User: The target is a bacterial DUF5680 domain-containing protein, with this sequence: MDALEEFILEAKSHCYIGRGPKNRQSCRPGSHDLSFQKANFSYLDSYFGGTDFMGQETVWRDEIPVWGMNYYGKILKDDLLTAEMAGRIITTSLQALYQQGRFLGGFQQEVEGFHYSDHSEGSYQRFTGVETIRLNTTLLYQFDYHGGMIRP

The starting design is a 79-residue minibinder: NNSSDSGDFFYLDFFAMGMAMSGYDEEETREFAEDLDKEELKQLIKVVESSAKHAPEEFKEYYEKILKTLKEVFEEMFS

Modelled complex:
């Protein structure tokens, strides 16, 4: 795994939000921002919303953007899947995936009776993918994403 | 009137995941929690309680230690 791909995985695993009301900063009005820095790499995940959300992740190397991912997620049946349940299912599934040392390449598991699935095509260099949560055959959540390397 | 609890869960879940995946460090956990306001810390405690129940086995111990520390800080700051 090259340095950029390794950093992306590390950042997705360990990013943090701002601290306290006085020091809390968003880079855009109303956004939620998660950041991570190590050596000459920095990462920002910046998005809007809560139960529906739209955002992007960007990686800079030496302050030059070199990688990014756009995304949109939506809870489709909030009478069957609350935002709290969705957040828990998604993060426990992402923990399991990232612990395998990857963030692409597909993953599925059962969590609390729900079926979590992530499917992607391509590599960190250029990819598309979708995450879903289903109860039996009913689609409750969908998250669409795409991204890759950015040449200066 | 500022309590939009539904809007806070997703990013708090991701933050809790990041804390647990970094492993447990009491001082780091306390320093972070001490910068939160009362409503933020209450929500983080709720998220971490839920995560401790449902996390992969290798992270459950970390979530439980984080939870204990967050509750201690809450009592120290807001009781």
């Amino acid at each position: 795994m090259d340095a950029l791909e390794e950093f992306i995985l590390e950042a997705k695993s360990h990013c943090y939000i701002g601290r306290g009301p006085k020091n809390r900063q968003s880079c855009r009005p109303g956004s939620h921002d998660l950041s991570f820095q190590k050596a000459n790499f920095s990462y920002l995940d910046s998005y809007f919303g809560g139960t529906d959300f739209m955002g992007q992740e960007t990686v800079w190397r030496d302050e030059i953007p070199v990688w990014g991912m756009n995304y949109y997620g939506k809870i489709l049946k909030d009478d069957l899947l609350t935002a709290e349940m969705a957040g828990r299912i998604i993060t426990t599934s992402l923990q399991a995936l990232y612990q395998q040392g990857r963030f692409l390449g597909g993953f599925q598991q059962e969590v609390e009776g729900f079926h979590y699935s992530d499917h992607s095509e391509g590599s960190y260099q250029r990819f598309t993918g979708v995450e879903t949560i289903r109860l039996n055959t009913t689609l409750l959540y969908q998250f669409d994403y795409h991204g890759g390397m950015i040449r200066p | 009137n500022n309590s939009s609890d539904s809007g806070d869960f997703f990013y708090l879940d991701f933050f809790a995941m990041g804390m647990a995946m970094s492993g447990y460090d009491e001082e780091e956990t306390r320093e972070f929690a001490e910068d939160l306001d009362k409503e933020e810390l209450k929500q983080l405690i709720k998220v971490v309680e839920s995560s401790a129940k449902h996390a992969p086995e290798e992270f459950k111990e970390y979530y439980e230690k984080i939870l204990k520390t967050l509750k201690e800080v809450f009592e120290e700051m807001f009781s």

Where does it sit?

Expert: Its first helix lies between the target helix bearing G87, T91 and Q95 and a surface formed by target Y16, I17, L34 and Y47. Its other helices reach target R19, R88 and Q99. All structures and binding effects here are computed, not measured.

User: The first round is A20T/M21Q/D35Q. Binder A20 grazes target Q95, M21 touches S13 and Q95, and D35 touches R19. Is the variant better, worse or tied?

Expert: Far worse, by prediction. No reliable bound arrangement emerges, so the starting design remains the parent, the best so far on which each round builds. A more polar residue may suit position 21 poorly, but the replacements cannot be separated.

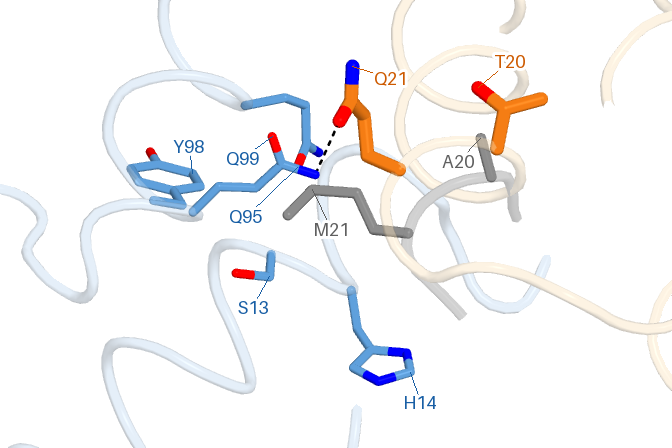
M21Q and A20T near target S13, Q95 and Y98, with old side chains gray, new ones orange and target residues blue. Dashes in these pictures mark polar contacts in a single prediction; the discussion ignores those that don't recur across predictions.

User: Next is D37N/E58I/Y63M. Binder D37 meets target P21, E58 brushes Q99, and Y63 hydrogen-bonds to Q95. Is the effect on affinity positive, negative or null?

Expert: Most likely strongly negative, with no trustworthy complex predicted. Methionine lacks the hydroxyl that tyrosine offers target Q95, which is one possible cause.

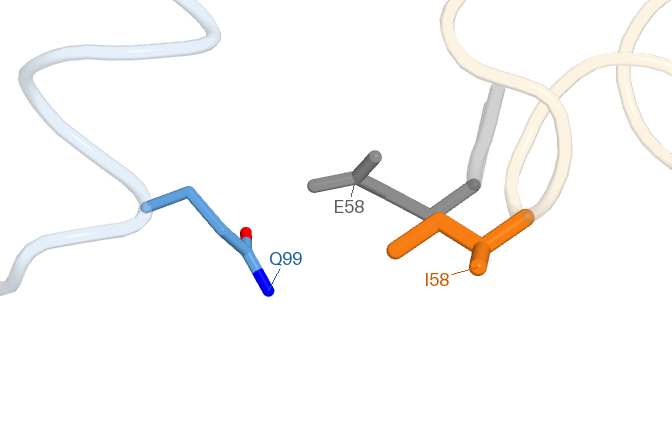
E58I beside target Q99, with the variant laid onto the earlier design's pose.

User: Binder F14 rests against target L34, T91 and L94, and D37 against P21. What does F14N/D37V do to the strength of the complex?

Expert: It is predicted to weaken it greatly, leaving the binder's placement uncertain. A small polar asparagine is plausibly a poor substitute for a ring between leucines, though D37V may contribute.

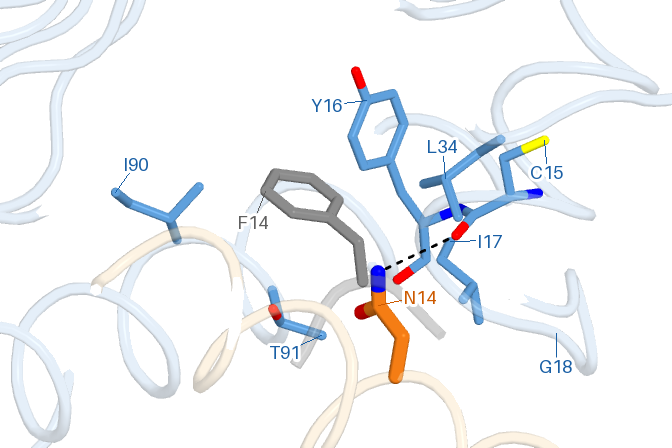
F14N among target I17, L34, I90 and T91.

User: Binder D13 touches target G87, M17 spans T91, Q95 and Y98, and Y63 bonds to Q95. Could D13T/M17H/Y63Q give a tighter hold?

Expert: No, a much looser hold is expected, without a dependable pose. Both partners of target Q95 become more polar, perhaps costing nonpolar cover on that helix. The starting design is still the parent.

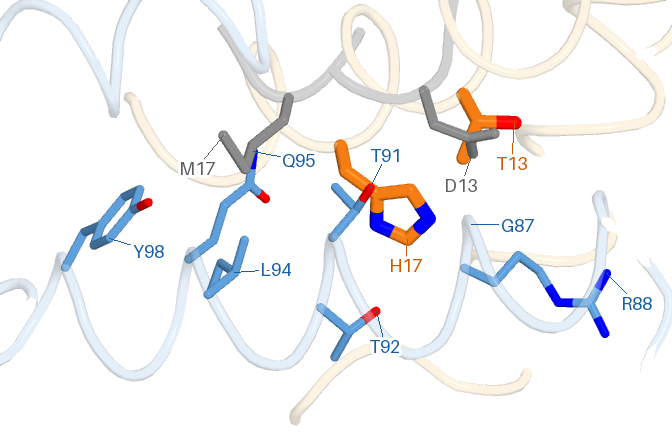
M17H and D13T along target G87, T91, Q95 and Y98.

User: Binder F15 lies against target Y16 and I17, while P56 skims T92 and Q95. Is F15I/P56L expected to increase affinity?

Expert: Yes, an increase is expected, and this becomes the parent. Binder I15 keeps the contact with target I17, and L56 reaches A96. Binder Y11 also gains a hydrogen bond to the target D33 backbone, and binder E31 a salt bridge to R19. Leucine's longer reach may help, or isoleucine may let the helix settle differently.

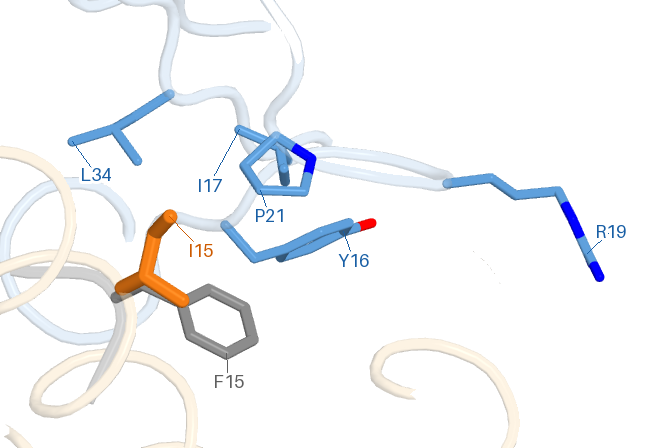
F15I near target Y16, I17 and L34.

User: Binder F9 leans on target E84, and F32 on I17. Tell me if F9M/F32M compromises binding.

Expert: No, predicted binding is about unchanged, and the parent stays. Binder M9 still meets target E84, while M32 only grazes I17. Binder E58 gains a hydrogen bond to Q99, and D35 loses its salt bridge to R19. Neither ring seems essential.

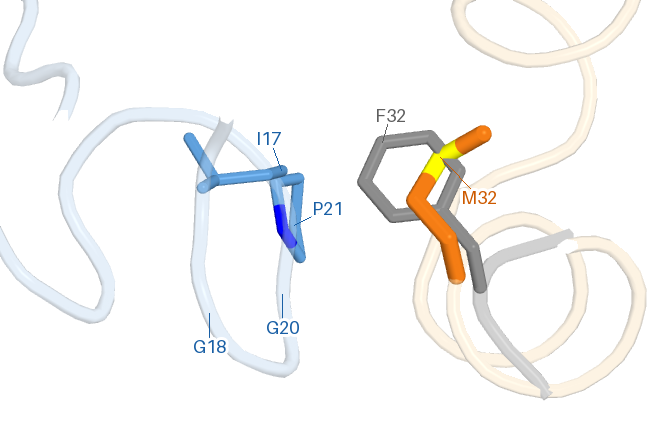
F32M near target I17, G20 and P21.

User: In the parent, binder D37 only brushes target K22, and E58 only brushes Q99. How would you tag D37N/E58A: better, worse or tie?

Expert: Far worse in the prediction, with no credible docking. Such faint contacts don't explain it. Every variant so far that changes binder D37 has fared badly, but always alongside other replacements.

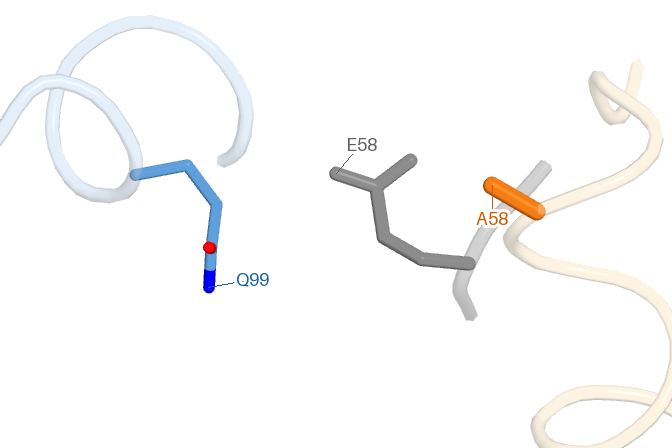
E58A beside target Q99, with the variant laid onto the earlier design's pose.

User: Binder F10 nestles among target F53, I75, A86, G87 and I90, and D13 touches G87 and T91. Rate F10L/D13T for affinity.

Expert: Negative, most likely. Binder T13 keeps the same neighbors, but L10 retains only target F53. The backbone hydrogen bond from binder Y11 to target Y47 disappears, as does binder D35's pairing with R19. Leucine appears too small to fill this hydrophobic pocket.

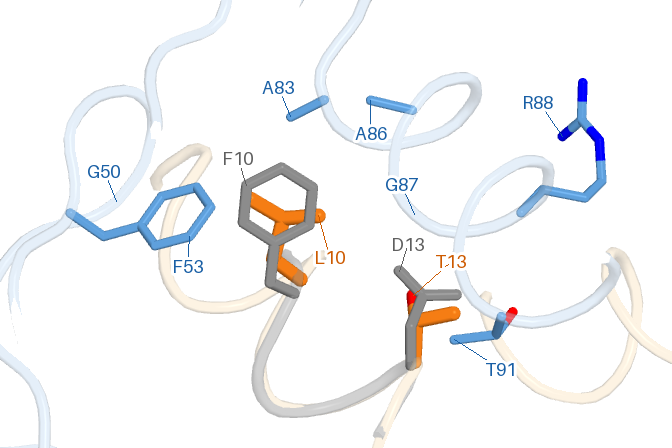
F10L and D13T near target F53, A86, G87 and T91.

User: Binder M17 covers target T91, Q95 and Y98, and M21 lies by S13 and Q95. What does M17Y/M21Y do to the complex?

Expert: It weakens it sharply in the model, and no convincing pose remains. Rigid rings one helical turn apart may not fit where flexible methionines do. Polar replacements at these positions also came in variants that fared badly, so shape and nonpolar character may both matter.

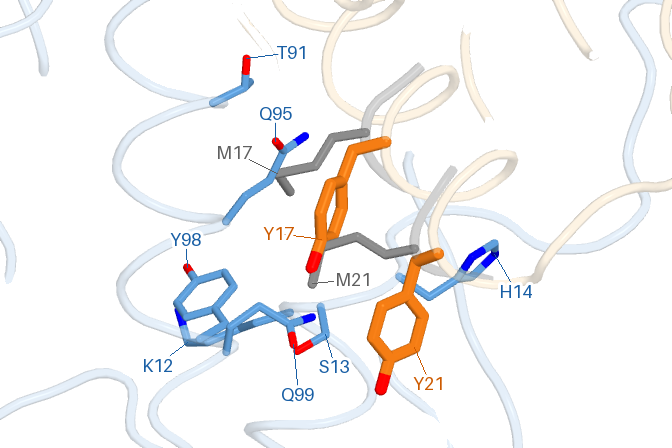
M17Y and M21Y near target S13, T91, Q95 and Y98.

User: Binder F9 contacts target E84, and E40 forms a salt bridge with K22. Could F9I/E40D tighten the hold?

Expert: No, the predicted hold stays similar, so the parent is kept. Binder I9 and D40 make only glancing contacts. Binder I15 gains target Y16 and M21 gains Y98, perhaps offsetting losses that include Y11's bond to Y47 and F14's contact with L34. The bridge to target K22 looks dispensable.

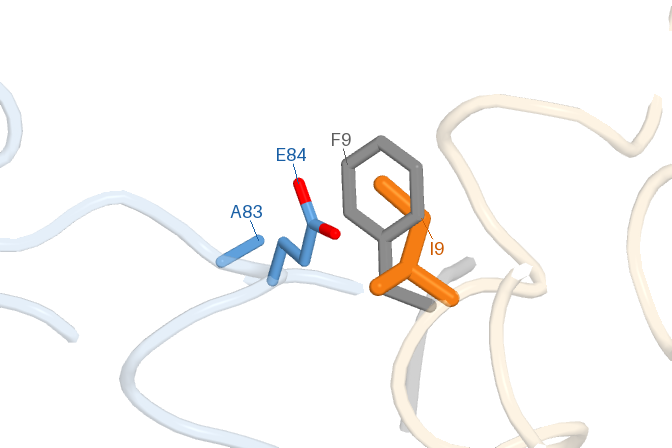
F9I beside target A83 and E84.

User: Now F10S/I15V, where binder F10 fills the pocket by target F53 and I90, and I15 touches I17. Should affinity increase?

Expert: No, a decrease is expected. Binder S10 reaches only target F53, V15 just skims Y16, and Y11 loses its bond to the D33 backbone. As with leucine, a smaller residue at position 10 probably leaves the pocket underfilled, though the shorter valine may share the blame.

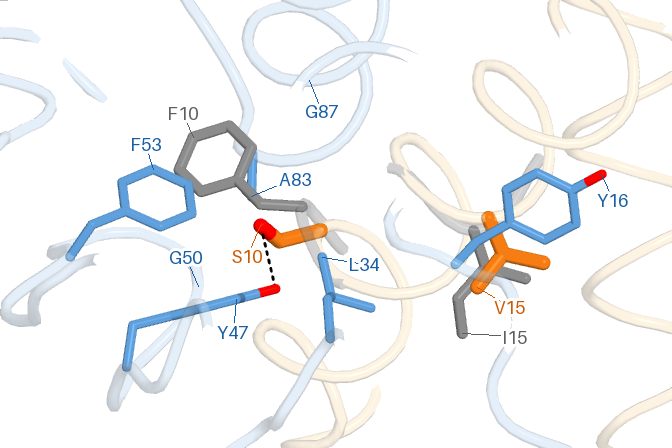
F10S and I15V near target Y16, F53, A83 and G87.

User: Binder G18 sits lightly against target S13, H14 and C15, S22 hydrogen-bonds to H14, and E40 pairs with K22. Does G18W/S22Q/E40K compromise binding?

Expert: Yes, severely by prediction, and the binder has no well-defined placement. Tryptophan probably finds no room where glycine approaches the target so closely. Binder K40 would also face a like charge in target K22.

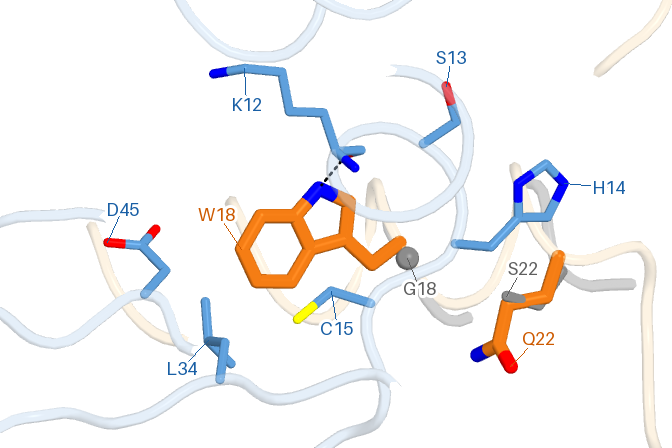
G18W and S22Q near target S13, H14 and C15.

User: Binder Y11 touches target I17, P21, H32 and L34 and hydrogen-bonds with D33 and Y47. Binder L56 meets A96. Is Y11H/L56F better, worse or tied?

Expert: Worse, as modelled. Binder H11 keeps target H32 and L34 and bonds to Y47, but loses I17, P21 and D33. Binder F56 keeps A96 and adds T92, so the shorter reach of histidine seems the likelier cost.

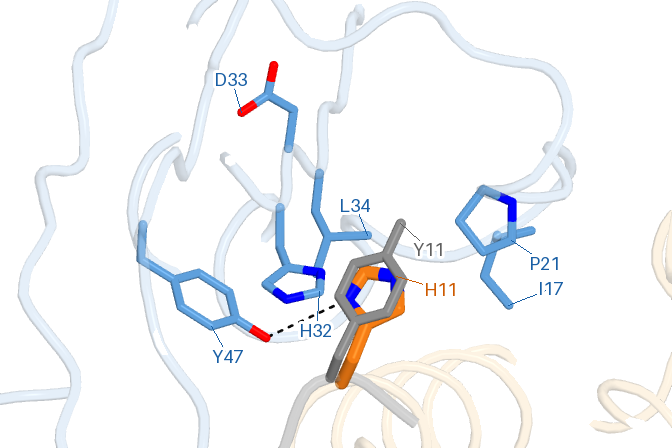
Y11H among target I17, H32, D33, L34 and Y47.

User: Binder S22 hydrogen-bonds to target H14, and D35 forms a salt bridge with R19. Is S22A/D35E positive, negative or null?

Expert: Null, most likely, and the parent is unchanged. Binder A22 simply rests against target H14, and both E35 and E31 lack the bridges to R19. Binder I15 picks up Y16 and L34. The lost polar links may be worth little, since water competes for them, or the new packing may compensate.

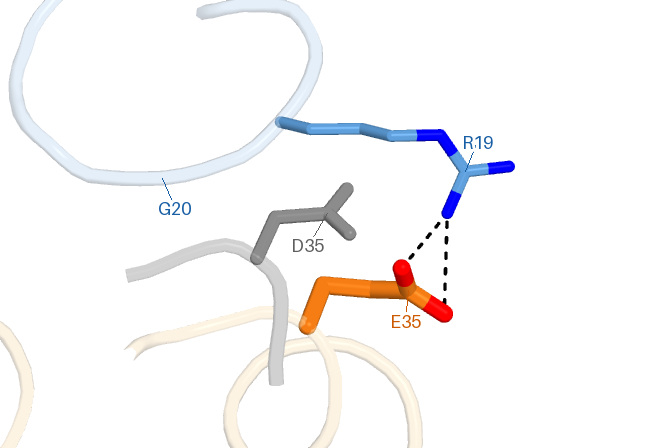
D35E near target R19 and G20.

User: Binder D13 touches target G87 and T91, D35 pairs with R19, and H54 lies against R88 and E112. What does D13Y/D35E/H54Y do to the complex?

Expert: It strengthens it in the prediction and becomes the parent. Binder Y13 stretches across target E84, G87, R88 and T91 and hydrogen-bonds to R88. Binder Y54 keeps histidine's neighbors, while E35 shifts to G20 and P21. Binder K46 gains a salt bridge to E84, and E58 a hydrogen bond to Q99. Since D35E was part of a tie, the tyrosines flanking target R88 are the likelier source, though neither is tested alone.

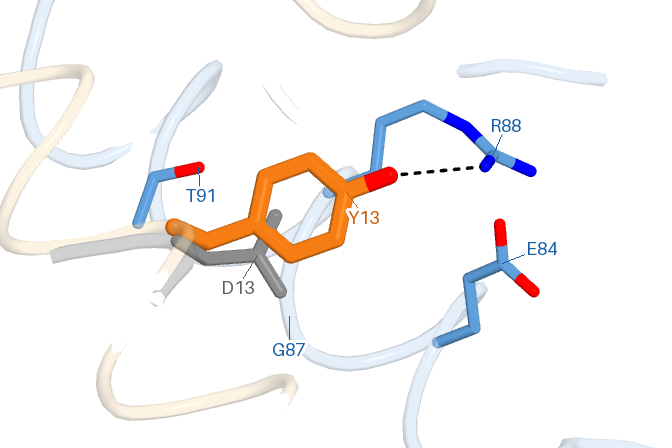
D13Y against target E84, G87, R88 and T91.

User: Binder G18 grazes target S13, H14 and C15, and S50 hydrogen-bonds to R88. Could G18E/S50L give a tighter hold?

Expert: No, a far looser one is predicted. Binder E18 does bond to the target backbone at H14 and C15, but L50 cannot hydrogen-bond to R88, and binder F14 loses L34. As with tryptophan, a side chain at position 18 may crowd the helix out of place, with the added cost here of burying a charge.

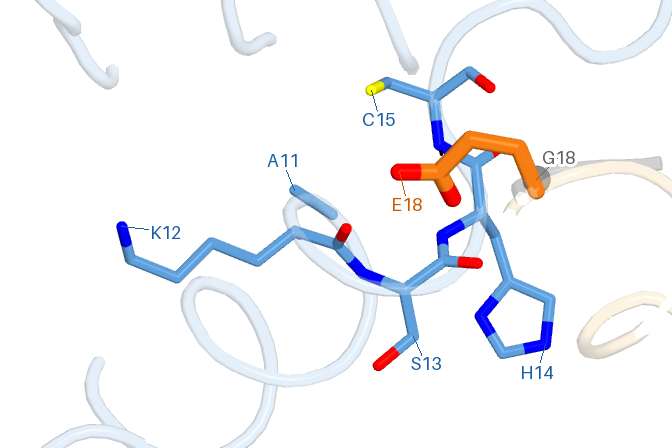
G18E beside target S13, H14 and C15.

User: Binder S6 touches target G50, while K53 has no lasting contact with the target. Is S6A/K53E expected to raise affinity?

Expert: Yes, an increase is expected, making this the parent. Binder A6 only brushes target G50, T51 and A83, and E53 makes no lasting contact either. The contacts don't explain the gain; alanine's preference for helices or the altered charge might.

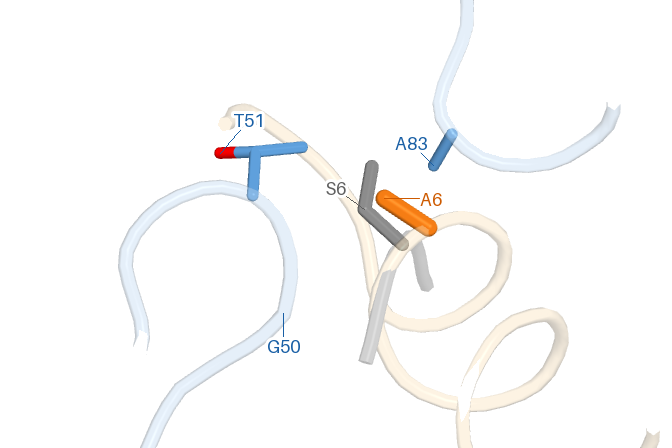
S6A near target G50, T51 and A83.

User: Binder F14 sits against target L34, T91 and L94, F32 skims Y16, and F59 lies on Q95 and Q99. Tell me if F14N/F32Y/F59K compromises binding.

Expert: Yes, predicted binding is badly compromised. Binder N14 keeps only target L34, and K59 hardly reaches Q99. Binder F10 loses I75 and A83, and M17 loses T91. Although binder Y32 meets I17, G20 and P21, that apparently cannot repay the lost cover on the target helix. Both variants containing F14N fare very poorly.

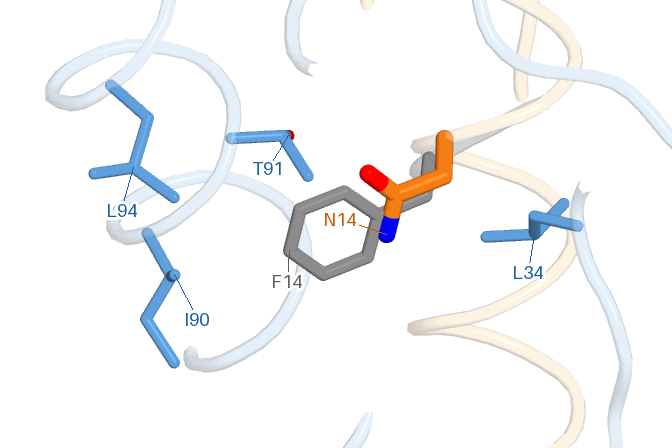
F14N near target L34, T91 and L94.

User: Which design is best overall?

Expert: The one carrying F15I/P56L, D13Y/D35E/H54Y and S6A/K53E. It is predicted to bind far better than the start, with a confidently modelled interface. Its sequence is: NNSSDAGDFFYLYFIAMGMAMSGYDEEETREFAEELDKEELKQLIKVVESSAEYALEEFKEYYEKILKTLKEVFEEMFS

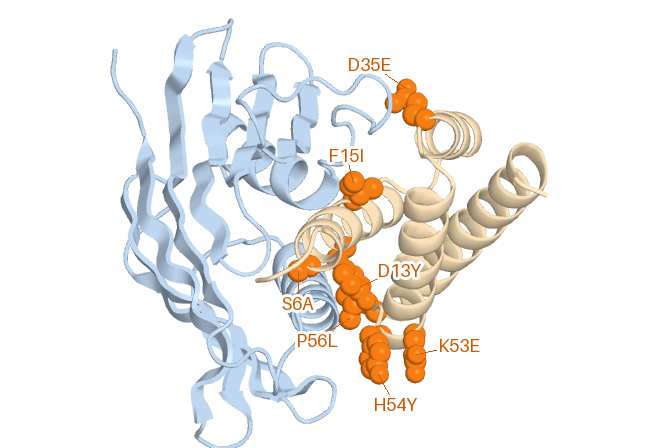
The final complex, with the target pale blue, the binder pale orange and side chains that differ from the start as orange spheres.

User: What does this target want from a binder?

Expert: The predictions favor a largely hydrophobic first helix. Binder F10 fills the pocket by target F53 and I90, F14 bridges L34 and L94, and Y11 reaches D33 and Y47. They favor flexible methionines at binder 17 and 21, isoleucine at 15 and glycine at 18. Around that core, they favor binder Y13 and Y54 beside target R88, and L56, F59 and Y63 near target Q95.

Binder positions 9, 32 and 35 look more tolerant, and salt bridges to target R19 and K22 seem optional. The predictions argue against shrinking binder 10, 11 or 14, adding bulk at 18, putting rings or polar groups at 17 and 21, and, less clearly, replacing D37. Every replacement was tested in combination, so these single-position preferences remain inferences.